Designing an antibody Fv against bacteriophage N4 adsorption protein B

A helical histidine, flanked by a charged arginine and a nonpolar leucine, marks the binding site on bacteriophage N4 adsorption protein B from Planctomycetota. The target sequence, possibly one domain of the protein, is: MNHPFVKYLMERDLIPHTTSRHLNGKTCLVREPLGMIAVGHGMLDSSQIDMILDRQRESSERFGEIAISLGFLTPEQVRTLIKIQEFRAASVLAEALALAGVLRYEDAVRYLGAFLAGDEELISMVANP

The starting Fv is: VH: EVQLVESGGGLVQPGGSLRLSCAASGFNYDDEDSNWVRQAPGKGLEWVSYIDDDGDDIYYADSVKGRFTISRDNAKNSLYLQMNSLRAEDTAVYYCARDLEVLLGFLFFPTFAYWGQGTLVTVSS VL: DIVMTQSPLSLPVTPGEPASISCRSSQSLGVSAVIGVLDWYLQKPGQSPQLLIYLATKRASGVPDRFSGSGSGTDFTLKISRVEAEDVGVYYCMQTFTPETFGQGTRLEIK

Here is the predicted structure of the unmutated complex.
């Protein structure tokens, strides 16, 4: 389905509304797995990843939940990794929109910042200078 | 060679149903989004419906919402349009149309690069 | 829906002469978009439509360079620098900003 950043832009008529029809899993950004982000920051090693994935095959729990239950990550660490995951996905989408010429670079950066600012109130304040 | 062949058109009474098919060949059907476009006799073109490559995203023109259902079967390289509660204004040649490949990295815009020959649907008493 | 308005609706042209077709949208085809999300199609007599121009200015594969597209915002133009007999047919513009809508068509005929 549509990434929240793409929905943000479409709702404000900042990009073609049909753009979202083509950003899904065939050519668009695949959300970077939490485990890969964690390994990249030295928070998990490969054996810990294997243990989490083995447990995940046997349950309906999510990667982060299993990492917490096995004691490999704290809830705060998982929450931060999820925010990093969201930031990286939105950043890659902003880059793609600028490289494709859909948005000017300056607009892509400004809209990314407004989107990432957090809740609706903060986003509204940034969007109305 | 890319080829699109529509079938299933014919004469039907108002309120009736028809199912149109579009068989595709010459490219990887799974990688392409698909559309139905229609043209009433002597009139211009009207977009009808869209379905993405895996069937997760589906859109309809307001004139057909609730009456038409688009679907696809990637194993058979086929696109379908189930038309119910047909009206006289649905009389048209129906084309299947496929988008170009991704034009700008992983972003692309709907552009109907490939068209079938069309199949005529006539809704008349 | 975005309404696309073409002019002229009928365009008789002498072979070898230029032709110009206008397409206007009822609203801008992108507030901040740098590219124009508009296509041009030709439907020759008895045939299915064929793509000529996409993204307002880009020629589709195999389209002769006598065809060119321009414009942005609400005003778009298709130009044929020297009309040939094979160019006869109906020309449609189509916006792709919101779910697709076509212009009503321009019939190009040889005088």
């Amino acid at each position: 389905m549509n990434h929240p950043f793409v929905k943000y832009l479409m709702e404000r008529d900042l990009i073609p509304h049909t753009t979202s029809r083509h950003l899904n899993g065939k050519t668009c950004l695949v959300r970077e797995p939490l485990g890969m982000i964690a390994v990249g920051h030295g928070m998990l090693d490969s054996s810990q990843i294997d243990m989490i994935l083995d447990r995940q095959r046997e349950s309906s729990e999510r990667f982060g939940e299993i990492a917490i239950s096995l004691g490999f990550l704290t809830p705060e660490q998982v929450r931060t990794l999820i925010k990093i995951q969201e930031f990286r996905a939105a950043s890659v989408l902003a880059e793609a929109l600028a490289l494709a010429g859909v948005l000017r670079y300056e607009d892509a950066v400004r809209y990314l910042g407004a989107f990432l600012a957090g809740d609706e109130e903060l986003i509204s304040m940034v969007a109305n200078p | 060679e890319v080829q699109l062949v529509e079938s299933g058109g014919g004469l039907v009474q108002p309120g009736g149903s028809l199912r149109l098919s579009c068989a595709a060949s010459g490219f990887n059907y799974d990688d392409e989004d698909s559309n139905w476009v229609r043209q009433a006799p002597g009139k211009g073109l009207e977009w009808v419906s869209y379905i993405d490559d895996d069937g997760d995203d589906i859109y309809y023109a307001d004139s057909v919402k609730g009456r038409f259902t688009i679907s696809r079967d990637n194993a058979k390289n086929s696109l379908y349009l189930q038309m119910n509660s047909l009206r006289a204004e649905d009389t048209a040649v129906y084309y299947c149309a496929r988008d170009l490949e991704v034009l700008l990295g992983f972003l692309f815009f709907p552009t109907f690069a490939y068209w079938g020959q069309g199949t005529l649907v006539t809704v008349s008493s | 829906d975005i309404v696309m308005t073409q002019s002229p609706l009928s365009l008789p042209v002498t072979p070898g002469e230029p032709a110009s077709i206008s397409c206007r949208s009822s609203q801008s085809l992108g507030v901040s978009a740098v590219i124009g999300v508009l296509d041009w199609y030709l439907q020759k007599p008895g045939q299915s439509p064929q793509l000529l121009i996409y993204l307002a200015t880009k020629r589709a594969s195999g389209v002769p360079d006598r065809f060119s597209g321009s414009g942005s915002g609400t005003d778009f133009t298709l130009k044929i620098s020297r009309v040939e007999a094979e160019d006869v047919g109906v020309y449609y513009c189509m916006q792709t900003f919101t779910p697709e809508t076509f212009g009503q068509g321009t019939r190009l005929e040889i005088k």

Every structure and binding effect here is computed, not measured. Numbering runs sequentially along each chain. Binder residues are marked heavy or light, and unmarked residues belong to the target. Each variant is compared with the working design, the best so far.

Variant 1. Note on light T to A at position 96 and light F to W at position 97: predicted binding goes down. In the starting CDR-L3, light T96 makes a backbone hydrogen bond to T18, while light F97 rests against D13, I15, P16 and H17 and pairs its backbone with H17 and T18. The variant has no reliable pose, so neither swap can be singled out.

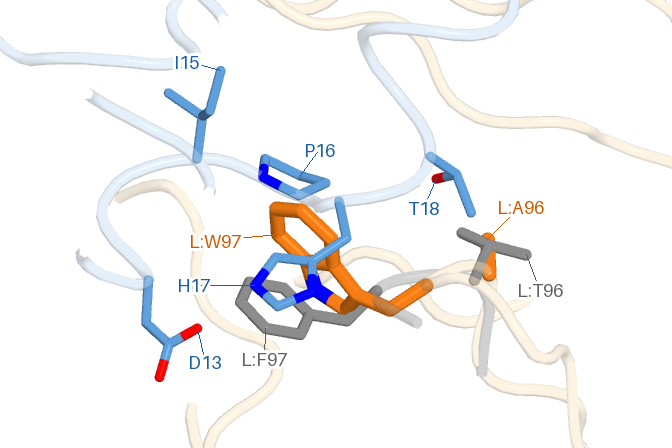
Light F97W and T96A are overlaid on the earlier pose near D13, P16, H17 and T18, with old side chains gray, new ones orange and target residues blue. Dashes in these pictures mark polar contacts in a single prediction; only those that persist from model to model count as bonds in the text.

Variant 2. The binder with heavy P to T at position 110, light T to A at position 96 and light T to Y at position 98 is predicted to underperform the working design. Heavy P110 and light T96 originally meet T18, and light T98 lies against H17. Losing proline may relax CDR-H3, but the new placement is too uncertain to tell.

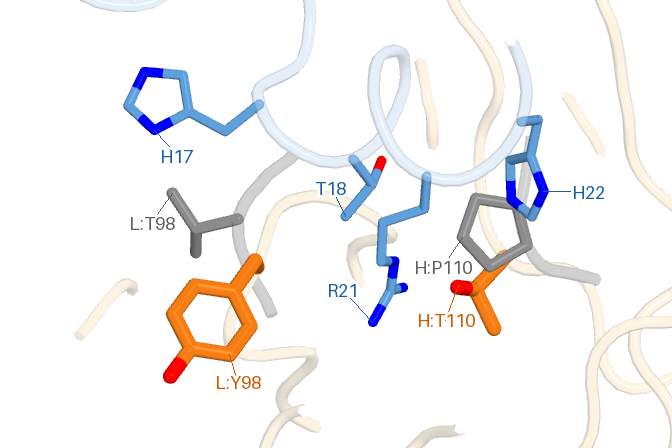
Light T98Y and heavy P110T are overlaid on the earlier pose beside H17, T18, R21 and H22.

Variant 3. Provided heavy F to Y at position 109, light T to K at position 96 and light P to E at position 99 are present, the binder's hold is expected to loosen. The swaps add a hydroxyl to the ring touching V102 and put charges near T18. Burying such polar groups could be costly, though no dependable pose shows this.

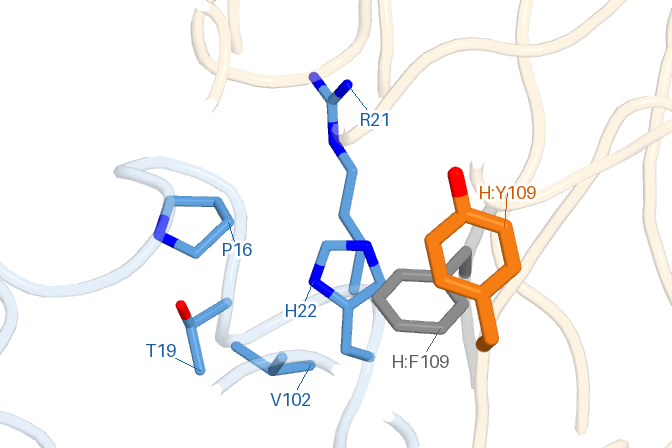
Heavy F109Y appears with P16, T19, H22 and V102.

Variant 4. With heavy L to S at position 107, light A to G at position 33 and light F to W at position 97, predicted binding goes up. Heavy position 107 trades nonpolar contact with L23, A96 and L97 for a backbone hydrogen bond to H22. Light G33 pairs backbones with V102, which alanine only grazes, perhaps because glycine lets the loop approach closer. Light W97 keeps the backbone bonds to H17 and T18.

The pose shifts as well. Heavy F108 leaves H22, gains a backbone bond to T19 and now covers L23, A96 and L97, while heavy D99 hydrogen-bonds to H22. Heavy L104 and F106 lose A100 and A96, respectively. Credit cannot be divided, and all three swaps enter the working design.

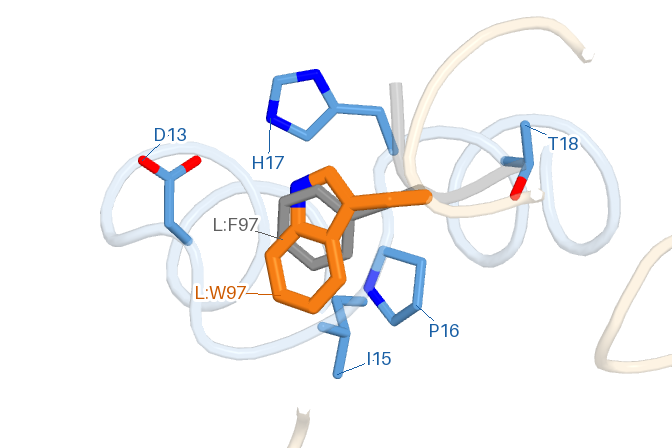
Light F97W appears with D13, I15, P16, H17 and T18.

Variant 5. The binder with heavy D to E at position 53, heavy D to Y at position 99 and light W to K at position 97 falls far below the working design in predicted binding. Its pose is unresolved. Lysine probably cannot replace tryptophan's broad face against D13, I15 and P16, and tyrosine may crowd H22 where heavy D99 bonds. Heavy D53 only brushes K26 beforehand.

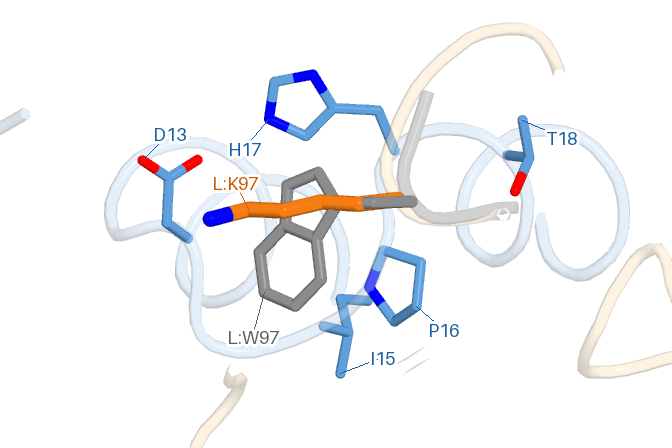
Light W97K is shown beside D13, I15, P16 and H17.

Variant 6. Given heavy D to Y at position 53, light W to D at position 97 and light E to W at position 100, the modelled hold loosens sharply. No trustworthy pose emerges. The swaps remove light E100's salt bridge to R21 and replace an aromatic ring with an acid that D13 may repel.

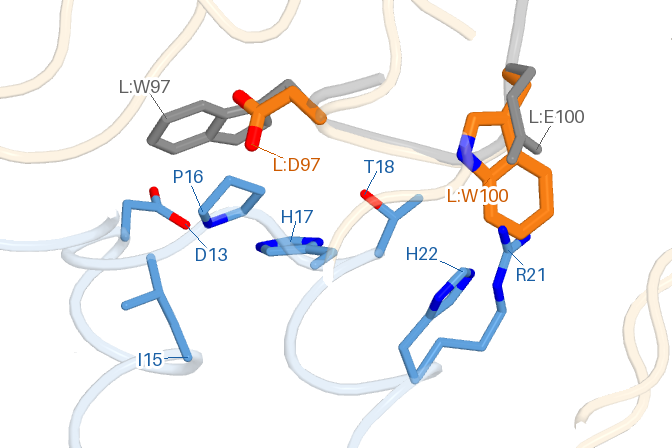
Light W97D and E100W are overlaid on the earlier pose near D13, P16, H17 and R21.

Variant 7. Note on heavy F to H at position 108, heavy P to Q at position 110 and light T to F at position 98: predicted binding drops steeply. In the working design, heavy F108 sits among L23, A96, L97, A100 and V102, a nonpolar patch likely to suit histidine poorly. Heavy P110 fits against T18 and H22, and light T98 skims H17 and T18. The replacements cannot be placed reliably.

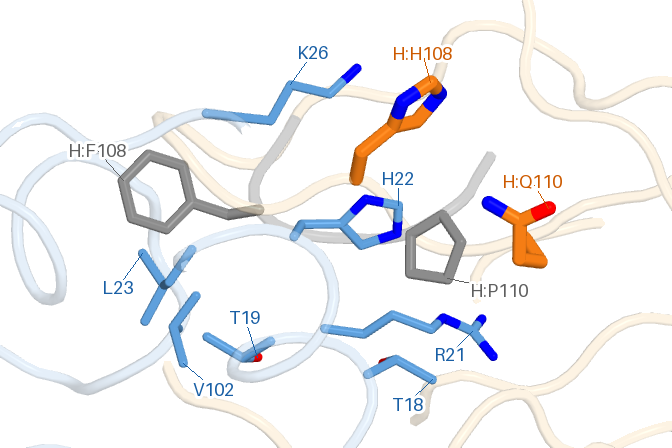
Heavy F108H and P110Q appear with T18, H22, L23 and V102.

Variant 8. The binder with heavy S to D at position 107 and light G to A at position 33 is predicted to trail the working design by a wide margin. Both original residues make backbone bonds, heavy S107 to H22 and light G33 to V102. Added charge or bulk may disturb these close approaches, although the resulting pose is uncertain.

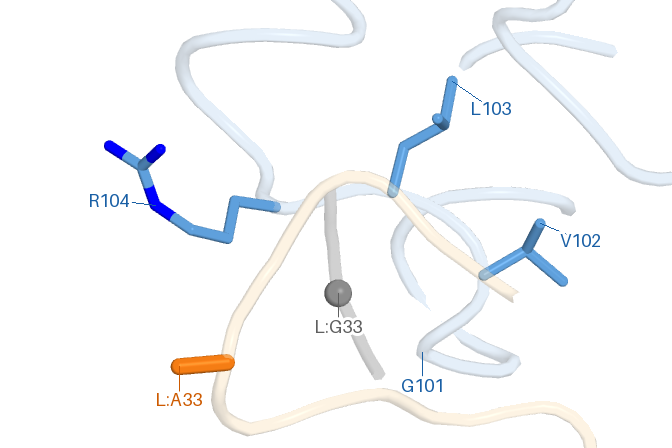
Light G33A is overlaid on the earlier pose beside G101, V102, L103 and R104.

Variant 9. Provided heavy D to N at position 52, light S to K at position 32 and light G to V at position 33 are present, the hold is predicted to weaken. Light position 32 loses hydrogen bonds to R104 and D107, light position 33 loses V102, and heavy position 52 loses its faint contact with N24 and K26. Lysine forms no lasting pair with D107, suggesting that fit matters more than charge in this stretch of CDR-L1.

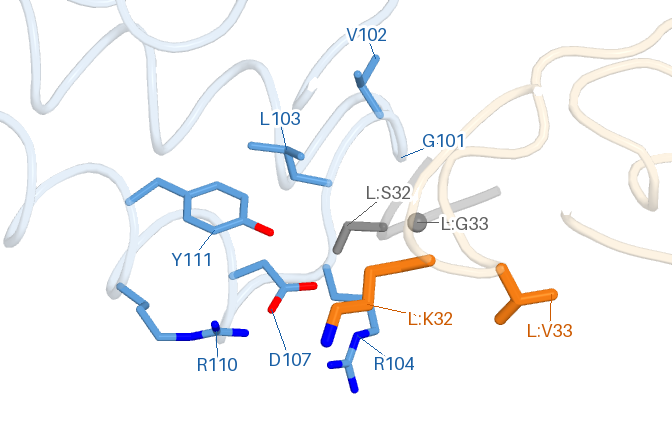
Light S32K and G33V are shown with V102, L103, R104 and D107.

Variant 10. With heavy D to P at position 33, heavy F to R at position 109 and light E to V at position 100, computed binding goes far down. The acids that pair with K26 and R21 disappear, and a charge replaces the ring against P16 and V102. Any of these might explain why no settled pose appears.

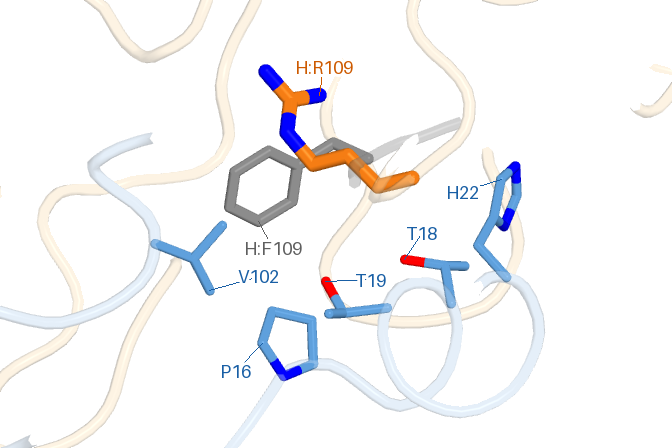
Heavy F109R appears with P16, T19, H22 and V102.

Variant 11. The binder with heavy L to D at position 103 and heavy F to Y at position 109 is expected to underperform the working design. Heavy position 103 lets go of A96 and L99, and heavy position 109 of P16 and V102. Both swaps add polarity opposite nonpolar surfaces, a plausible cause. Heavy F106 moves from K26 to A96, and heavy D33 loses its salt bridge to K26.

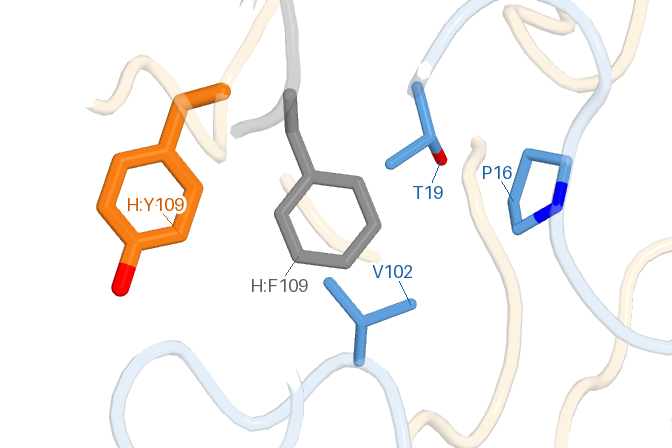
Heavy F109Y is shown beside P16, T19 and V102.

Variant 12. Given heavy F to Y at position 109, light P to L at position 99 and light E to L at position 100, the predicted hold loosens greatly. The pose is unclear, but leucine cannot replace the salt bridge to R21. Heavy Y109 again accompanies a loss, though always alongside other swaps.

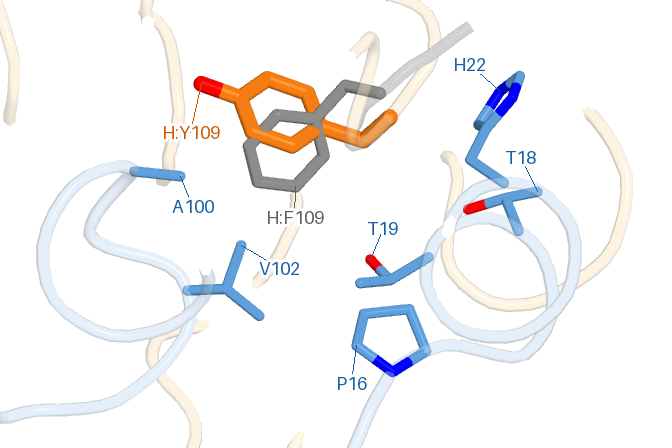
Heavy F109Y appears with P16, T18, A100 and V102.

Variant 13. Note on light T to S at position 57 and light T to Y at position 98: predicted binding rises. Light Y98 lies against H17, which threonine hardly reaches, while light position 57 has no stable target contact either way. Light V31 gains packing and a backbone bond with D13, and heavy D52 replaces heavy D33 as a partner of K26. The tyrosine ring is the likelier contributor, so variant 2 may reflect its companion swaps or the earlier pose. Both swaps are carried forward.

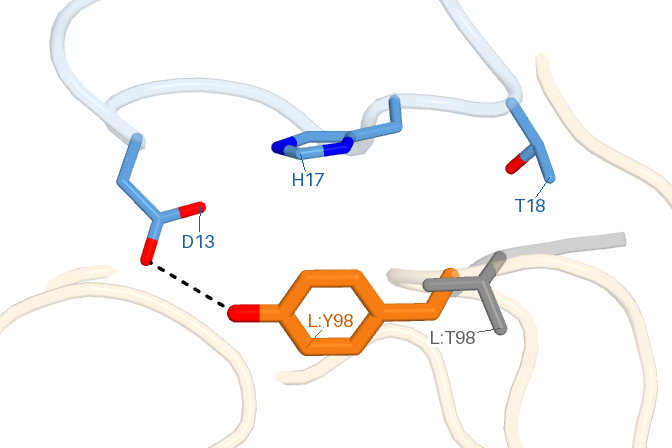
Light T98Y is shown with D13, H17 and T18.

Variant 14. The binder with heavy Y to R at position 59, heavy F to Y at position 106 and heavy P to D at position 110 is predicted to fall far short of the working design. Heavy D110 gains a salt bridge to R21 and a hydrogen bond to H22, and heavy Y106 stays against K26 and L29. However, heavy R59 brings positive charge close to R21, heavy D52 loses K26, and heavy D57 loses N24. Repulsion, lost contacts and a less rigid loop may outweigh the new bonds.

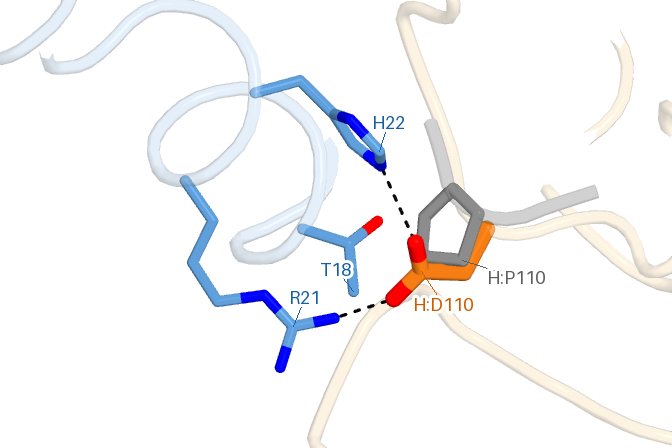
Heavy P110D appears with T18, R21 and H22.

Variant 15. Provided light V to T at position 31 and light G to A at position 33 are present, the hold is expected to slacken. Light T31 loses the backbone pairing with D13. Light G33's backbone bond, by now to R104, gives way to alanine resting on D107, although light S32 picks up a backbone bond to R104. Heavy D52 and D53 lose their salt bridges to K26. Again, this loop seems to favor glycine.

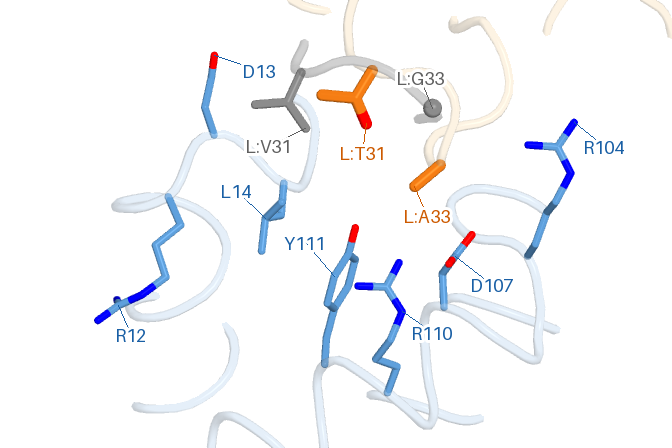
Light G33A and V31T are shown with D13, L14, R104 and D107.

Variant 16. With heavy I to T at position 58, heavy D to E at position 99 and light V to T at position 37, predicted binding goes up. Heavy D99 at this stage only grazes H22, whereas glutamate hydrogen-bonds to it and lies against it, plausibly through its extra methylene. Light T37 keeps the contact with P16, and heavy position 58 has no lasting contact. Heavy Y50 loses R21 and heavy D57 loses N24. No swap is isolated, and all three are kept.

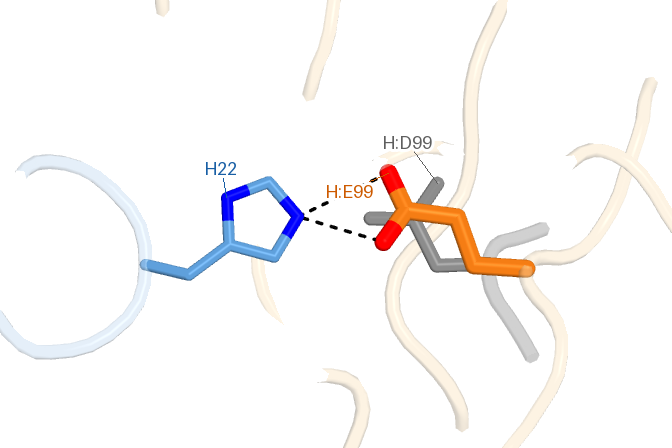
Heavy D99E appears beside H22.

The best design overall combines variants 4, 13 and 16. It has a confidently modelled interface and is predicted to bind far better than the start: VH: EVQLVESGGGLVQPGGSLRLSCAASGFNYDDEDSNWVRQAPGKGLEWVSYIDDDGDDTYYADSVKGRFTISRDNAKNSLYLQMNSLRAEDTAVYYCARELEVLLGFSFFPTFAYWGQGTLVTVSS VL: DIVMTQSPLSLPVTPGEPASISCRSSQSLGVSGVIGTLDWYLQKPGQSPQLLIYLASKRASGVPDRFSGSGSGTDFTLKISRVEAEDVGVYYCMQTWYPETFGQGTRLEIK

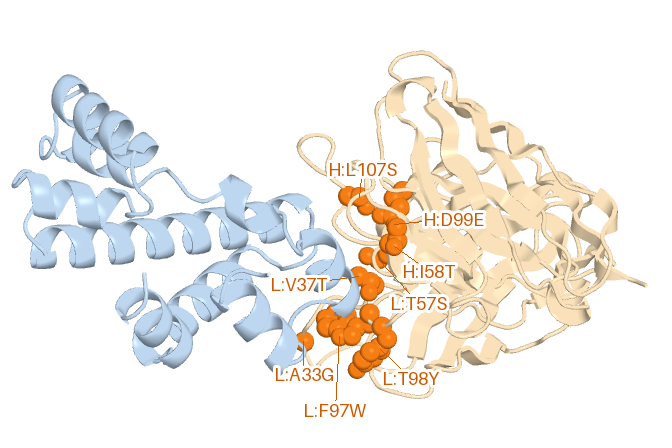
The final complex shows the target in pale blue and the binder in pale orange, with side chains changed from the start as orange spheres.

The predictions favor nonpolar CDR-H3 side chains, heavy V102, L103, F108 and F109, over the target patch from A96 to V102. At H22 they favor the longer acid heavy E99, supported by heavy Y50 and P110. Acids also suit the basic residues, with heavy D52 and D53 at K26 and light E100 at R21. Aromatic light W97 and Y98 cover D13 through H17, while light V31, G33 and T96 supply backbone bonds. Small, neutral serine fits heavy position 107.

Because the swaps come in groups, the cautions are inferences. The predictions disfavor polarity on the nonpolar patch, charge at light position 97, anything larger than glycine at light position 33, replacing heavy P110 or light E100, and positive charge beside R21.